The target is a ribosomal protein eL8/eL30/eS12/Gadd45 domain-containing protein from Eubacteriales.

Target sequence: MNEKERLLSFLGIARRAQKLSMGADAAQEAMQKGKTKLLLLASDLSERSERSARAAAQAASTPVLPAGVTMDEIAFSVGKRTGILAVNDSGFAGKLRAMLEEAAPAGMTEEVDSIDD

Starting minibinder, 92 residues: SEEEDEEFLQDVLELLEDDPELQEKVREVFEEAKGMPRGQAVLLLPTTFMPPEDVKKMSKKEREELIEFARKNYGDEVADKLDEFFKKVLAQ

Here is the predicted structure of the unmutated complex.
């Protein structure tokens, strides 16, 4: 598998493990309840939706990271077309951060905790 | 690489330590994927990990769009497996 295939596979597993809130409303609810450890944004999310999601994450002190995949790719992986995924488990969030930092240039993280190793 | 895929599998299994049923399913999917180009069987995640009730909530249009996306991006084998999965769930 390449890096994108592993990422999309992992998102599908996270969905099946019930560790995802999918979509803007579900993600906002999870963040407001303090459950979300990482918010992922699709690469083709509209500027308005992205701004709104980032504001909600800031209000909840939830780290945000670009997922590097489109809403269509997310739909294939998790079964729902959305640009917003809330990751509600620290272990899953940590693995996702590590996978996304490996795929991205240094300094692409959203001013949140650095990934060890 | 095959080493990277094995490391990924081990990380996933560790994260699922409290869910042995899902661990077993993940092992099965990875074993099936060994016979597919570049592990594309794992990209059948809606077909393997999606709860049947969520498949039943999808419209016919939504299912057809996912099948077409799979065919365009991953080829006929992946798309046909997705189609088979949807038919299997809907026959239940």
């Amino acid at each position: 598998m390449n890096e994108k295939e592993r990422l999309l596979s992992f998102l599908g597993i996270a969905r099946r493990a019930q560790k995802l809130s999918m979509g803007a409303d579900a993600a906002q609810e999870a963040m407001q309840k303090g459950k979300t450890k990482l918010l992922l944004l699709a690469s083709d999310l509209s500027e308005r939706s992205e701004r709104s999601a980032r504001a909600a994450a800031q209000a909840a002190s939830t780290p945000v990271l670009p997922a590097g995949v489109t809403m269509d790719e997310i739909a294939f992986s998790v079964g729902k077309r959305t640009g917003i995924l809330a990751v509600n488990d620290s272990g899953f969030a940590g693995k996702l951060r590590a996978m996304l930092e490996e795929a991205a240039p240094a300094g692409m993280t959203e001013e949140v905790d650095s990934i060890d190793d | 690489s095959e080493e990277e895929d094995e490391e990924f599998l081990q990380d996933v299994l560790e994260l699922l330590e409290d869910d042995p049923e899902l661990q077993e399913k993940v092992r099965e999917v990875f074993e099936e994927a060994k016979g597919m180009p570049r592990g594309q069987a794992v990209l059948l995640l809606p077909t393997t990990f999606m709860p049947p009730e969520d498949v039943k909530k999808m419209s016919k249009k939504e299912r057809e769009e996912l099948i077409e996306f799979a065919r365009k991006n991953y080829g006929d084998e992946v798309a046909d497996k997705l189609d088979e999965f949807f038919k299997k769930v809907l026959a239940q």

Every structure and binding outcome described here comes from computation, and none from measurement.

## Variant 1: E28Q/L45F

The binder's E28, in helix 2, has no lasting contact with the target, while L45, in helix 3, rests against the target's S9. The E28Q/L45F variant is predicted to bind more strongly than the starting design and becomes the parent, the design on which further replacements are made.

Q28 stays out of contact, but F45 reaches the target's M1 as well as S9. The binder's R38 also gains a salt bridge to E5, and its M50 meets G79. The larger ring may cover more nonpolar surface, although the two replacements cannot be credited separately.

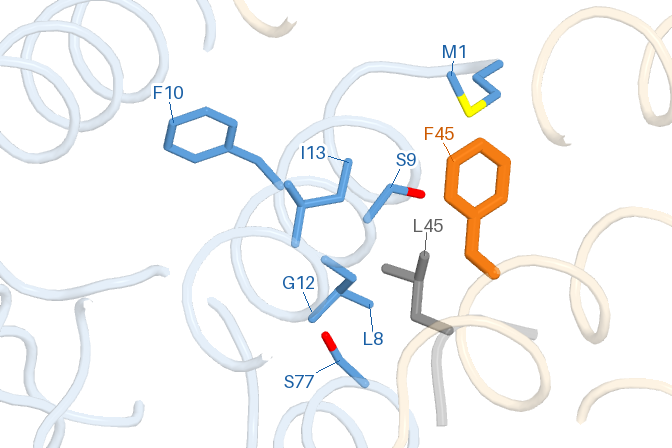
L45F near the target's M1, S9 and I13, with the old side chain gray, the new one orange and target residues blue. Each close-up shows one of several predicted models, with close polar atoms joined by dashes; the text follows the consensus of the predictions, so the two can differ.

## Variant 2: L22W/V26A

In helix 2, the binder's L22 lies against the target's R16 and A17, and V26 against I13. For L22W/V26A, the modelled interface binds far worse, and the parent stays.

W22 keeps only R16, A26 loses contact, and the binder's T48 gives up a backbone hydrogen bond to R16. Tryptophan may be too bulky for this spot, alanine too short, or both.

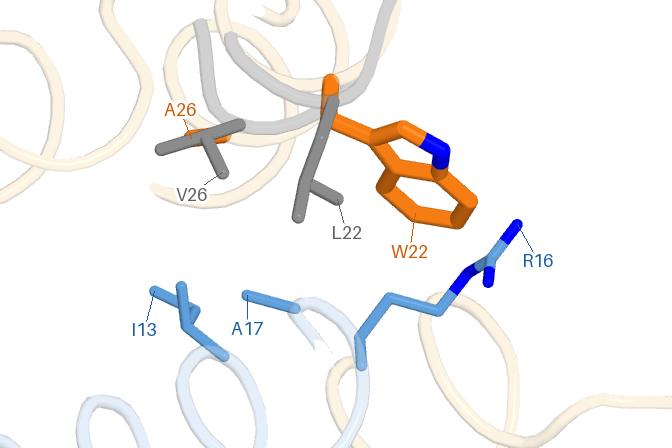
L22W and V26A beside the target's I13, R16 and A17.

## Variant 3: K25Q/F49L

The binder's K25 sits near the like charge of the target's R16, and F49, in helix 3, covers I13 and R16. After K25Q/F49L, the binder is expected to bind more loosely, so the pair is dropped.

Q25 only grazes R16, and L49 has little hold on either former partner. Removing a repulsion should help in principle, so the lost ring is the likelier cause: an aromatic face suits both an isoleucine and the long side chain of an arginine.

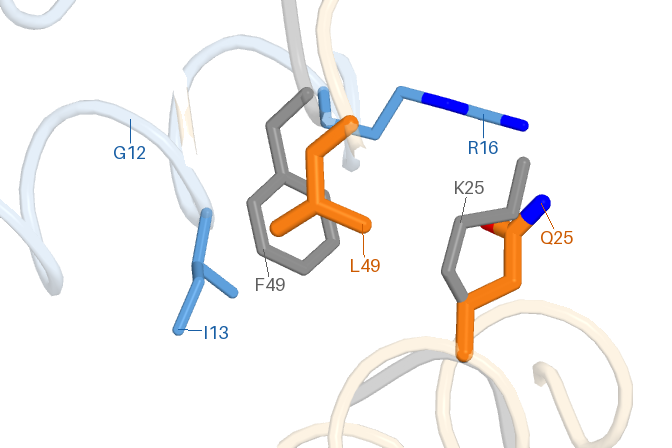
F49L and K25Q with the target's G12, I13 and R16.

## Variant 4: R38E/A70K

The binder's R38, in helix 3, forms a salt bridge with the target's E5, and A70, in helix 5, brushes F76. The R38E/A70K variant is predicted to bind much less strongly and is set aside.

E38 hydrogen-bonds to the target's N2 instead. K70 presses against F76, while the binder's F69 and Y74 both lose that ring. Charge reversal near E5 and crowding at F76 could each contribute.

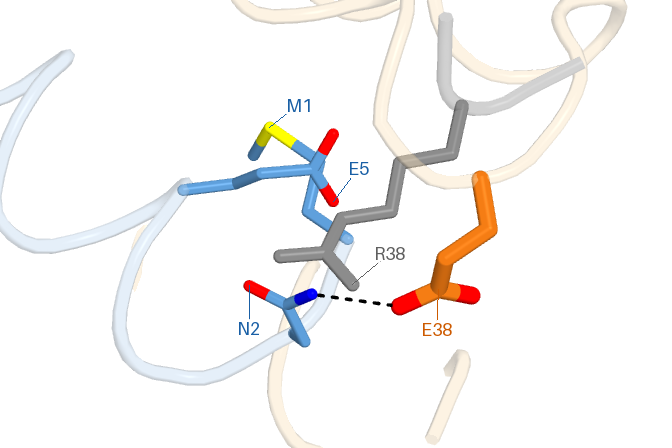
R38E near the target's M1, N2 and E5, with the old binder laid onto the new pose.

## Variant 5: L15Y/K25W

L15, in the binder's helix 1, nestles among the target's F10, G91, F92 and K95, and K25 lies near R16. For L15Y/K25W, computed binding is far worse, and the parent is unchanged.

Y15 retains G91 and K95 but loses both phenylalanines, and the binder's V12 leaves I13. W25 does lie against R16. A rigid, polar-tipped tyrosine probably fits this hydrophobic recess less well than leucine, though the tryptophan may share the cost.

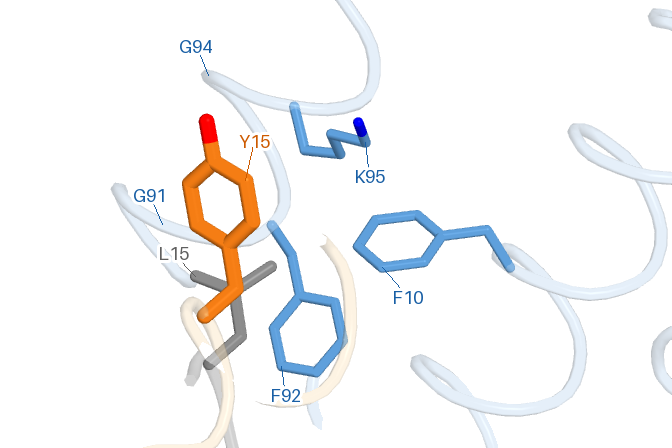
L15Y among the target's F10, G91, F92 and K95.

## Variant 6: M50E/L82E

The binder's M50, in a loop, touches the target's G79, and L82, in helix 6, lies at the edge of F76. After M50E/L82E, binding is expected to be much looser, and neither replacement is kept.

E50 forms a salt bridge with the target's R15, and E82 contacts F76, but the binder's M58 loses G79 and T48 its hydrogen bond to R16. The new ion pair apparently cannot repay the cost of putting carboxylates in nonpolar surroundings.

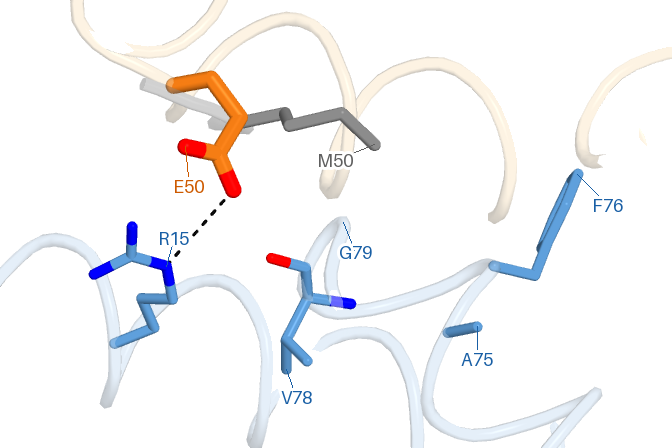
M50E with the target's R15, F76 and G79.

## Variant 7: L9K

The binder's L9, in helix 1, makes no persistent contact with the target. The L9K variant is predicted to bind more strongly and becomes the parent.

K9 makes no such contact either, and the binder's V26 loses I13, so the contacts do not explain the gain. Lysine may simply suit this position in an acidic helix better.

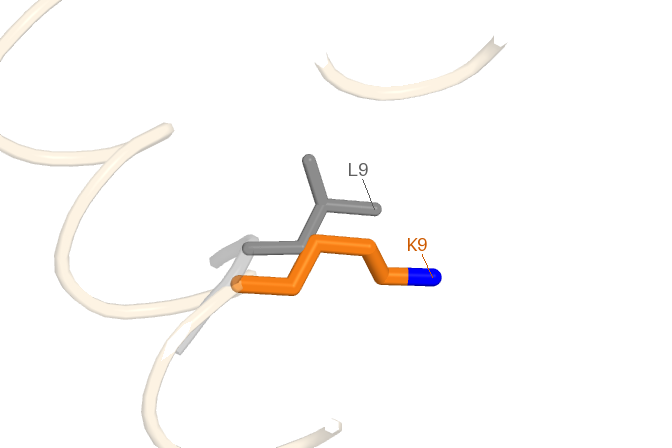
L9K, with no target residue close enough to be drawn.

## Variant 8: E4Q/F69M

The binder's E4, in helix 1, pairs with the target's R6, and F69, in helix 5, spans D72, E73 and F76. For E4Q/F69M, the modelled interface binds worse, so the parent stands.

Q4 only skims R6. M69 keeps D72 and reaches the target's R81, but leaves E73 and F76, while the binder's M50 and M58 both lose G79. Flexible methionine may be a poor substitute for a broad ring, although a salt bridge disappears at the same time.

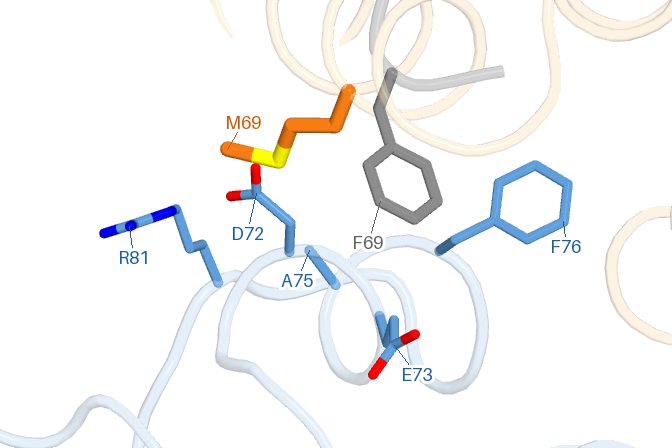
F69M beside the target's D72, E73, F76 and R81.

## Variant 9: F8Q

F8, in the binder's helix 1, is surrounded by the target's M1, R6, F10 and M99. After F8Q, the binder is expected to bind far more loosely, and the replacement is discarded.

The variant cannot be placed reliably on the target, so its contacts are unknown. This single change suggests that F8 is an anchor, filling a largely hydrophobic pocket where a polar amide is a poor match.

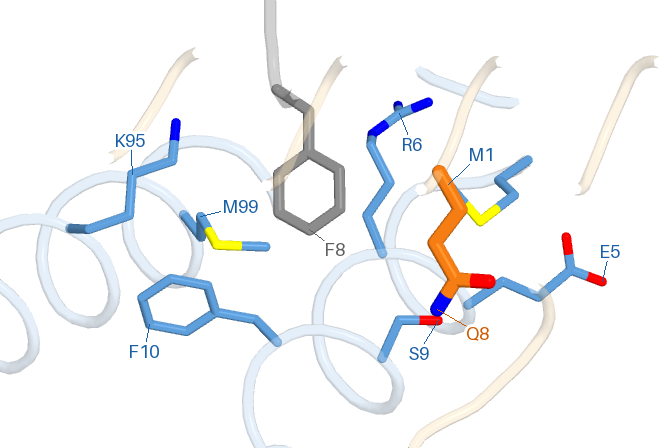
F8Q among the target's M1, R6, F10 and M99, with the variant laid onto the earlier design's pose.

## Variant 10: S1D/L43E

The binder's terminal S1 lightly touches the target's M1 and R6, and L43, in helix 3, leans on F76. The S1D/L43E variant is predicted to bind less strongly and is not carried forward.

D1 remains as peripheral as the serine, E43 loses contact, and the binder's R38 no longer pairs with E5. The likelier liability is the charge at position 43, beside the target's aromatic ring.

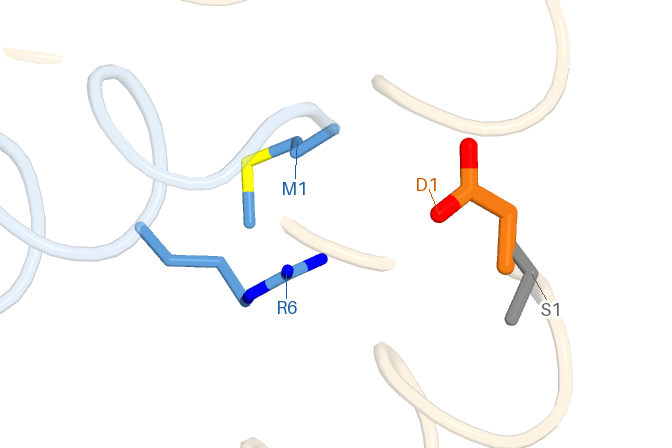
S1D near the target's M1 and R6.

## Variant 11: F69N

The binder's F69 lies across the target's D72, E73 and F76. For F69N, computed binding is far worse, and the parent is retained.

N69 touches only D72, hydrogen-bonding to its backbone, and the binder's L43 also loses F76. A hydrogen bond seems unable to replace the ring's coverage. The larger, nonpolar methionine came with a milder loss, which fits that reading.

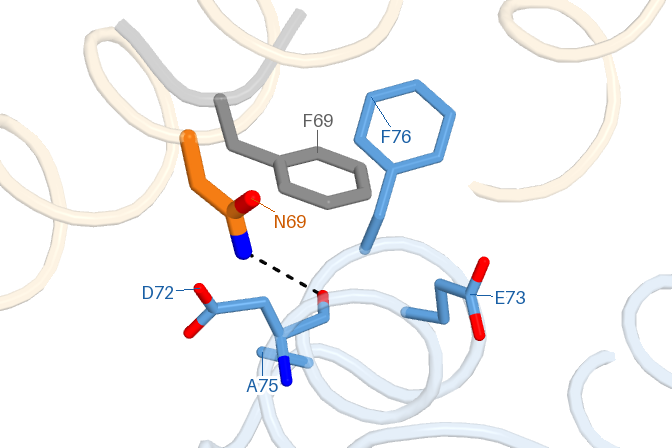
F69N with the target's D72, E73 and F76.

## Variant 12: P46V/E84A

The binder's P46, in helix 3, meets the target's F76, while E84, in helix 6, has no regular target partner. After P46V/E84A, the binder is expected to bind tighter, and this variant becomes the parent.

V46 keeps F76, and A84 stays out of contact. The binder's R38 and V42 settle against E5, though L43 leaves F76 and M50 leaves G79. Replacing proline restores a backbone hydrogen-bond donor and may steady the helix, but alanine also favors helices, so either could be responsible.

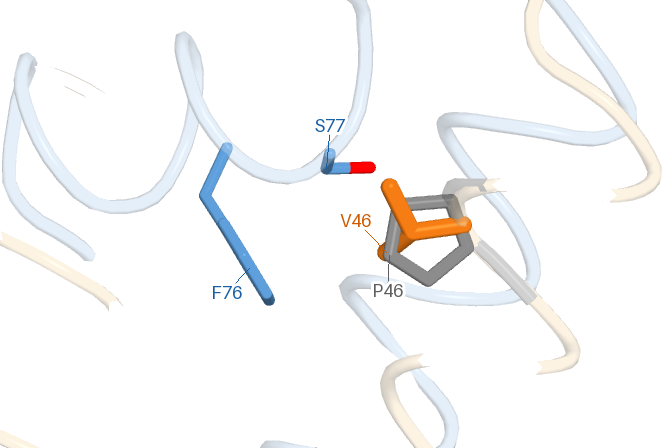
P46V beside the target's F76 and S77.

## Variant 13: K25M/L66V

The binder's K25 faces the target's R16, and L66, in helix 5, touches A75 and F76. The K25M/L66V variant is predicted to bind about as strongly as the parent, which stays.

M25 rests against R16, and V66 keeps both partners. Removing the like charge brings no evident gain, so the repulsion may be weak, unless the smaller valine cancels a benefit.

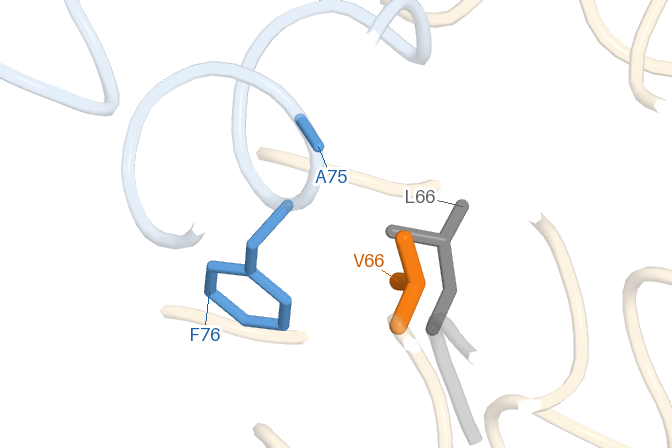
L66V against the target's A75 and F76.

## Variant 14: E4S/D11E

In the binder's helix 1, E4 forms a salt bridge with the target's R6, and D11 forms one with K95. For E4S/D11E, the modelled interface binds about the same, and the pair is not adopted.

E11 preserves its bridge, while S4 hardly reaches R6. K95 seems to accept either acid, and the E4 bridge looks dispensable, perhaps because the binder's D5 also pairs with R6.

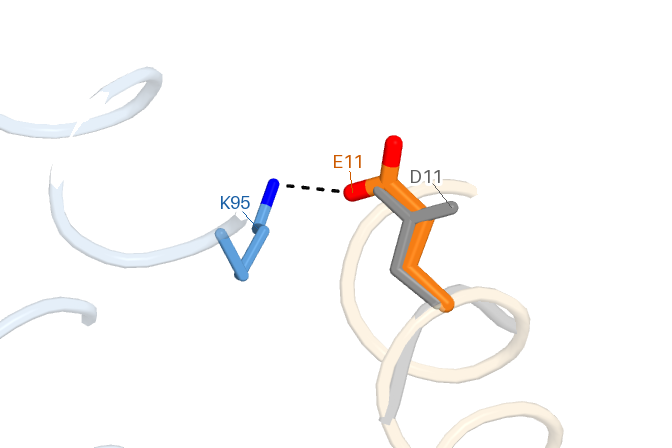
D11E with the target's K95.

## Variant 15: V42I/P51S

The binder's V42, in helix 3, touches the target's E5 and F76, and P51, in a loop, lies against R16. After V42I/P51S, binding is expected to stay much as before, and so the parent remains.

I42 holds only E5, S51 makes a faint contact with R16, and the binder's F45 loses S9. These contacts probably contribute little individually.

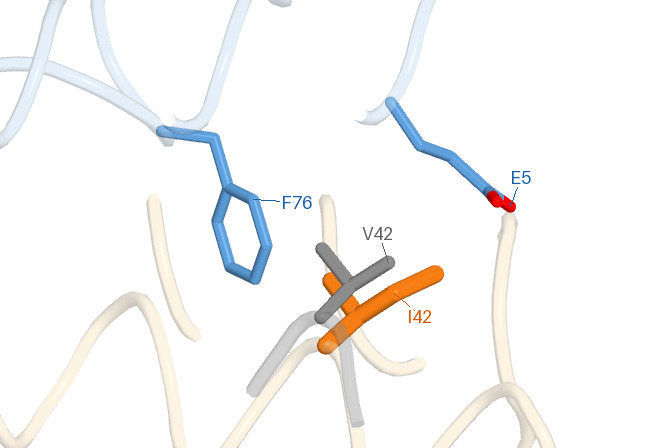
V42I near the target's E5 and F76.

## Variant 16: A70N

The binder's A70 just reaches the target's F76. The A70N variant is predicted to bind less strongly and is dropped.

N70 makes fuller contact with F76, but the binder's Y74 loses it, as happened in the variant with K70. A larger polar side chain here appears to disrupt better packing by its neighbors.

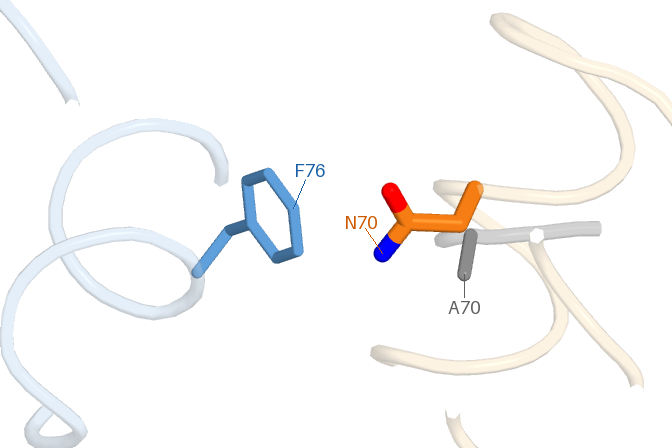
A70N beside the target's F76.

## Variant 17: L16F/F45T

The binder's L16, in helix 1, touches the target's F92, and F45 covers M1 and S9. For L16F/F45T, computed binding is worse, leaving the parent in place.

F16 adds the target's I13 and A17, while T45 trades M1 for I13. The binder's L15 loses K95, L22 loses A17 and F30 loses M1. The new ring may crowd its neighbors, or threonine may be too small and polar for its site.

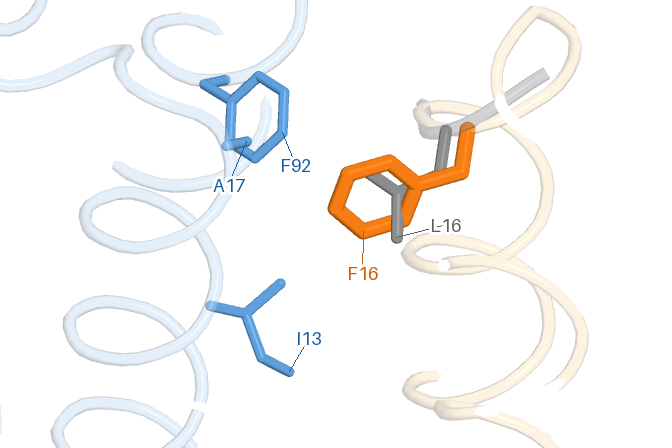
L16F among the target's I13, A17 and F92.

## Variant 18: E4Q/F45L

The binder's E4 pairs with the target's R6, and F45 lies against M1 and S9. After E4Q/F45L, the binder is expected to bind about as before, and the parent is kept.

Q4 rests against R6 and hydrogen-bonds to D116 in the target's tail. L45 retains both partners, so in this background a ring seems unnecessary, which cautions against crediting the first gain to F45 alone. The tolerance of Q4 also points to F69M as the cause of the loss with E4Q/F69M.

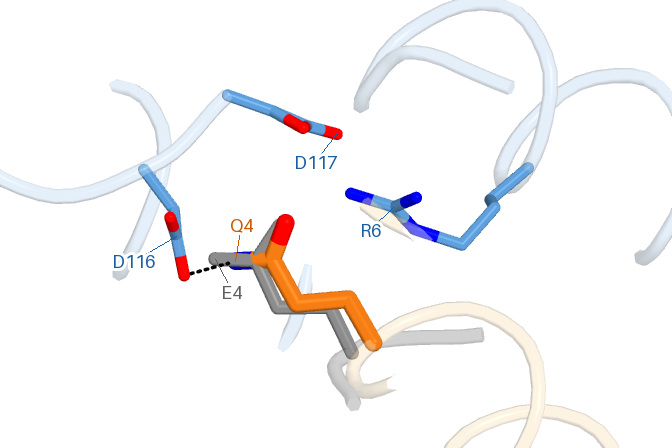
E4Q with the target's R6, D116 and D117.

## The resulting design

The best design carries L9K, E28Q, L45F, P46V and E84A. It is predicted to bind far better than the starting design, with a confidently modelled interface.

Its sequence: SEEEDEEFKQDVLELLEDDPELQEKVRQVFEEAKGMPRGQAVLLFVTTFMPPEDVKKMSKKEREELIEFARKNYGDEVADKLDAFFKKVLAQ

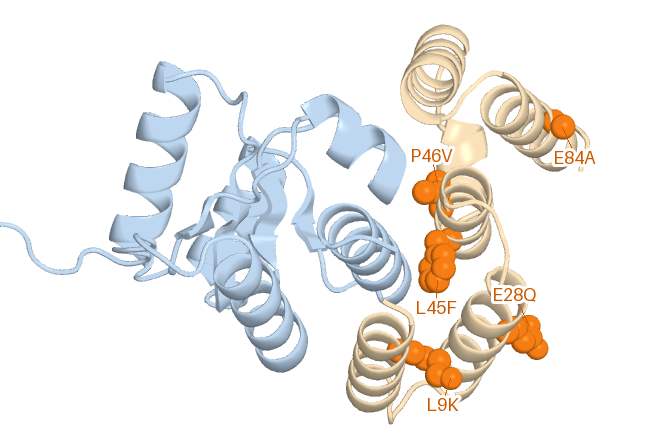
The whole final complex, with the target pale blue, the binder pale orange and the side chains that differ from the start as orange spheres.

## What the target wants

The predictions favor two aromatic anchors, each supported by a single replacement: the binder's F8 in the pocket formed by the target's M1, R6, F10 and M99, and its F69 across D72, E73 and F76. Paired replacements suggest also keeping L15 against the target's F10 and F92, F49 over I13 and R16, and a moderate aliphatic side chain at binder position 22.

Around the target's F76, the models prefer nonpolar company: valine at binder position 46, leucine or valine at 66, and a small alanine at 70 that leaves room for Y74. Position 45 accepts phenylalanine or leucine.

Among the charges, the binder's R38 opposite E5 and an acid at position 11 opposite K95 appear worth keeping, while positions 4 and 25 are more permissive. Residues without target contact deserve attention too, as L9K shows.

The predictions disfavor polar replacements at the anchors, carboxylates near F76 and bulky rings in place of well-fitted leucines. A new salt bridge or hydrogen bond is unlikely to pay for the hydrophobic packing it displaces.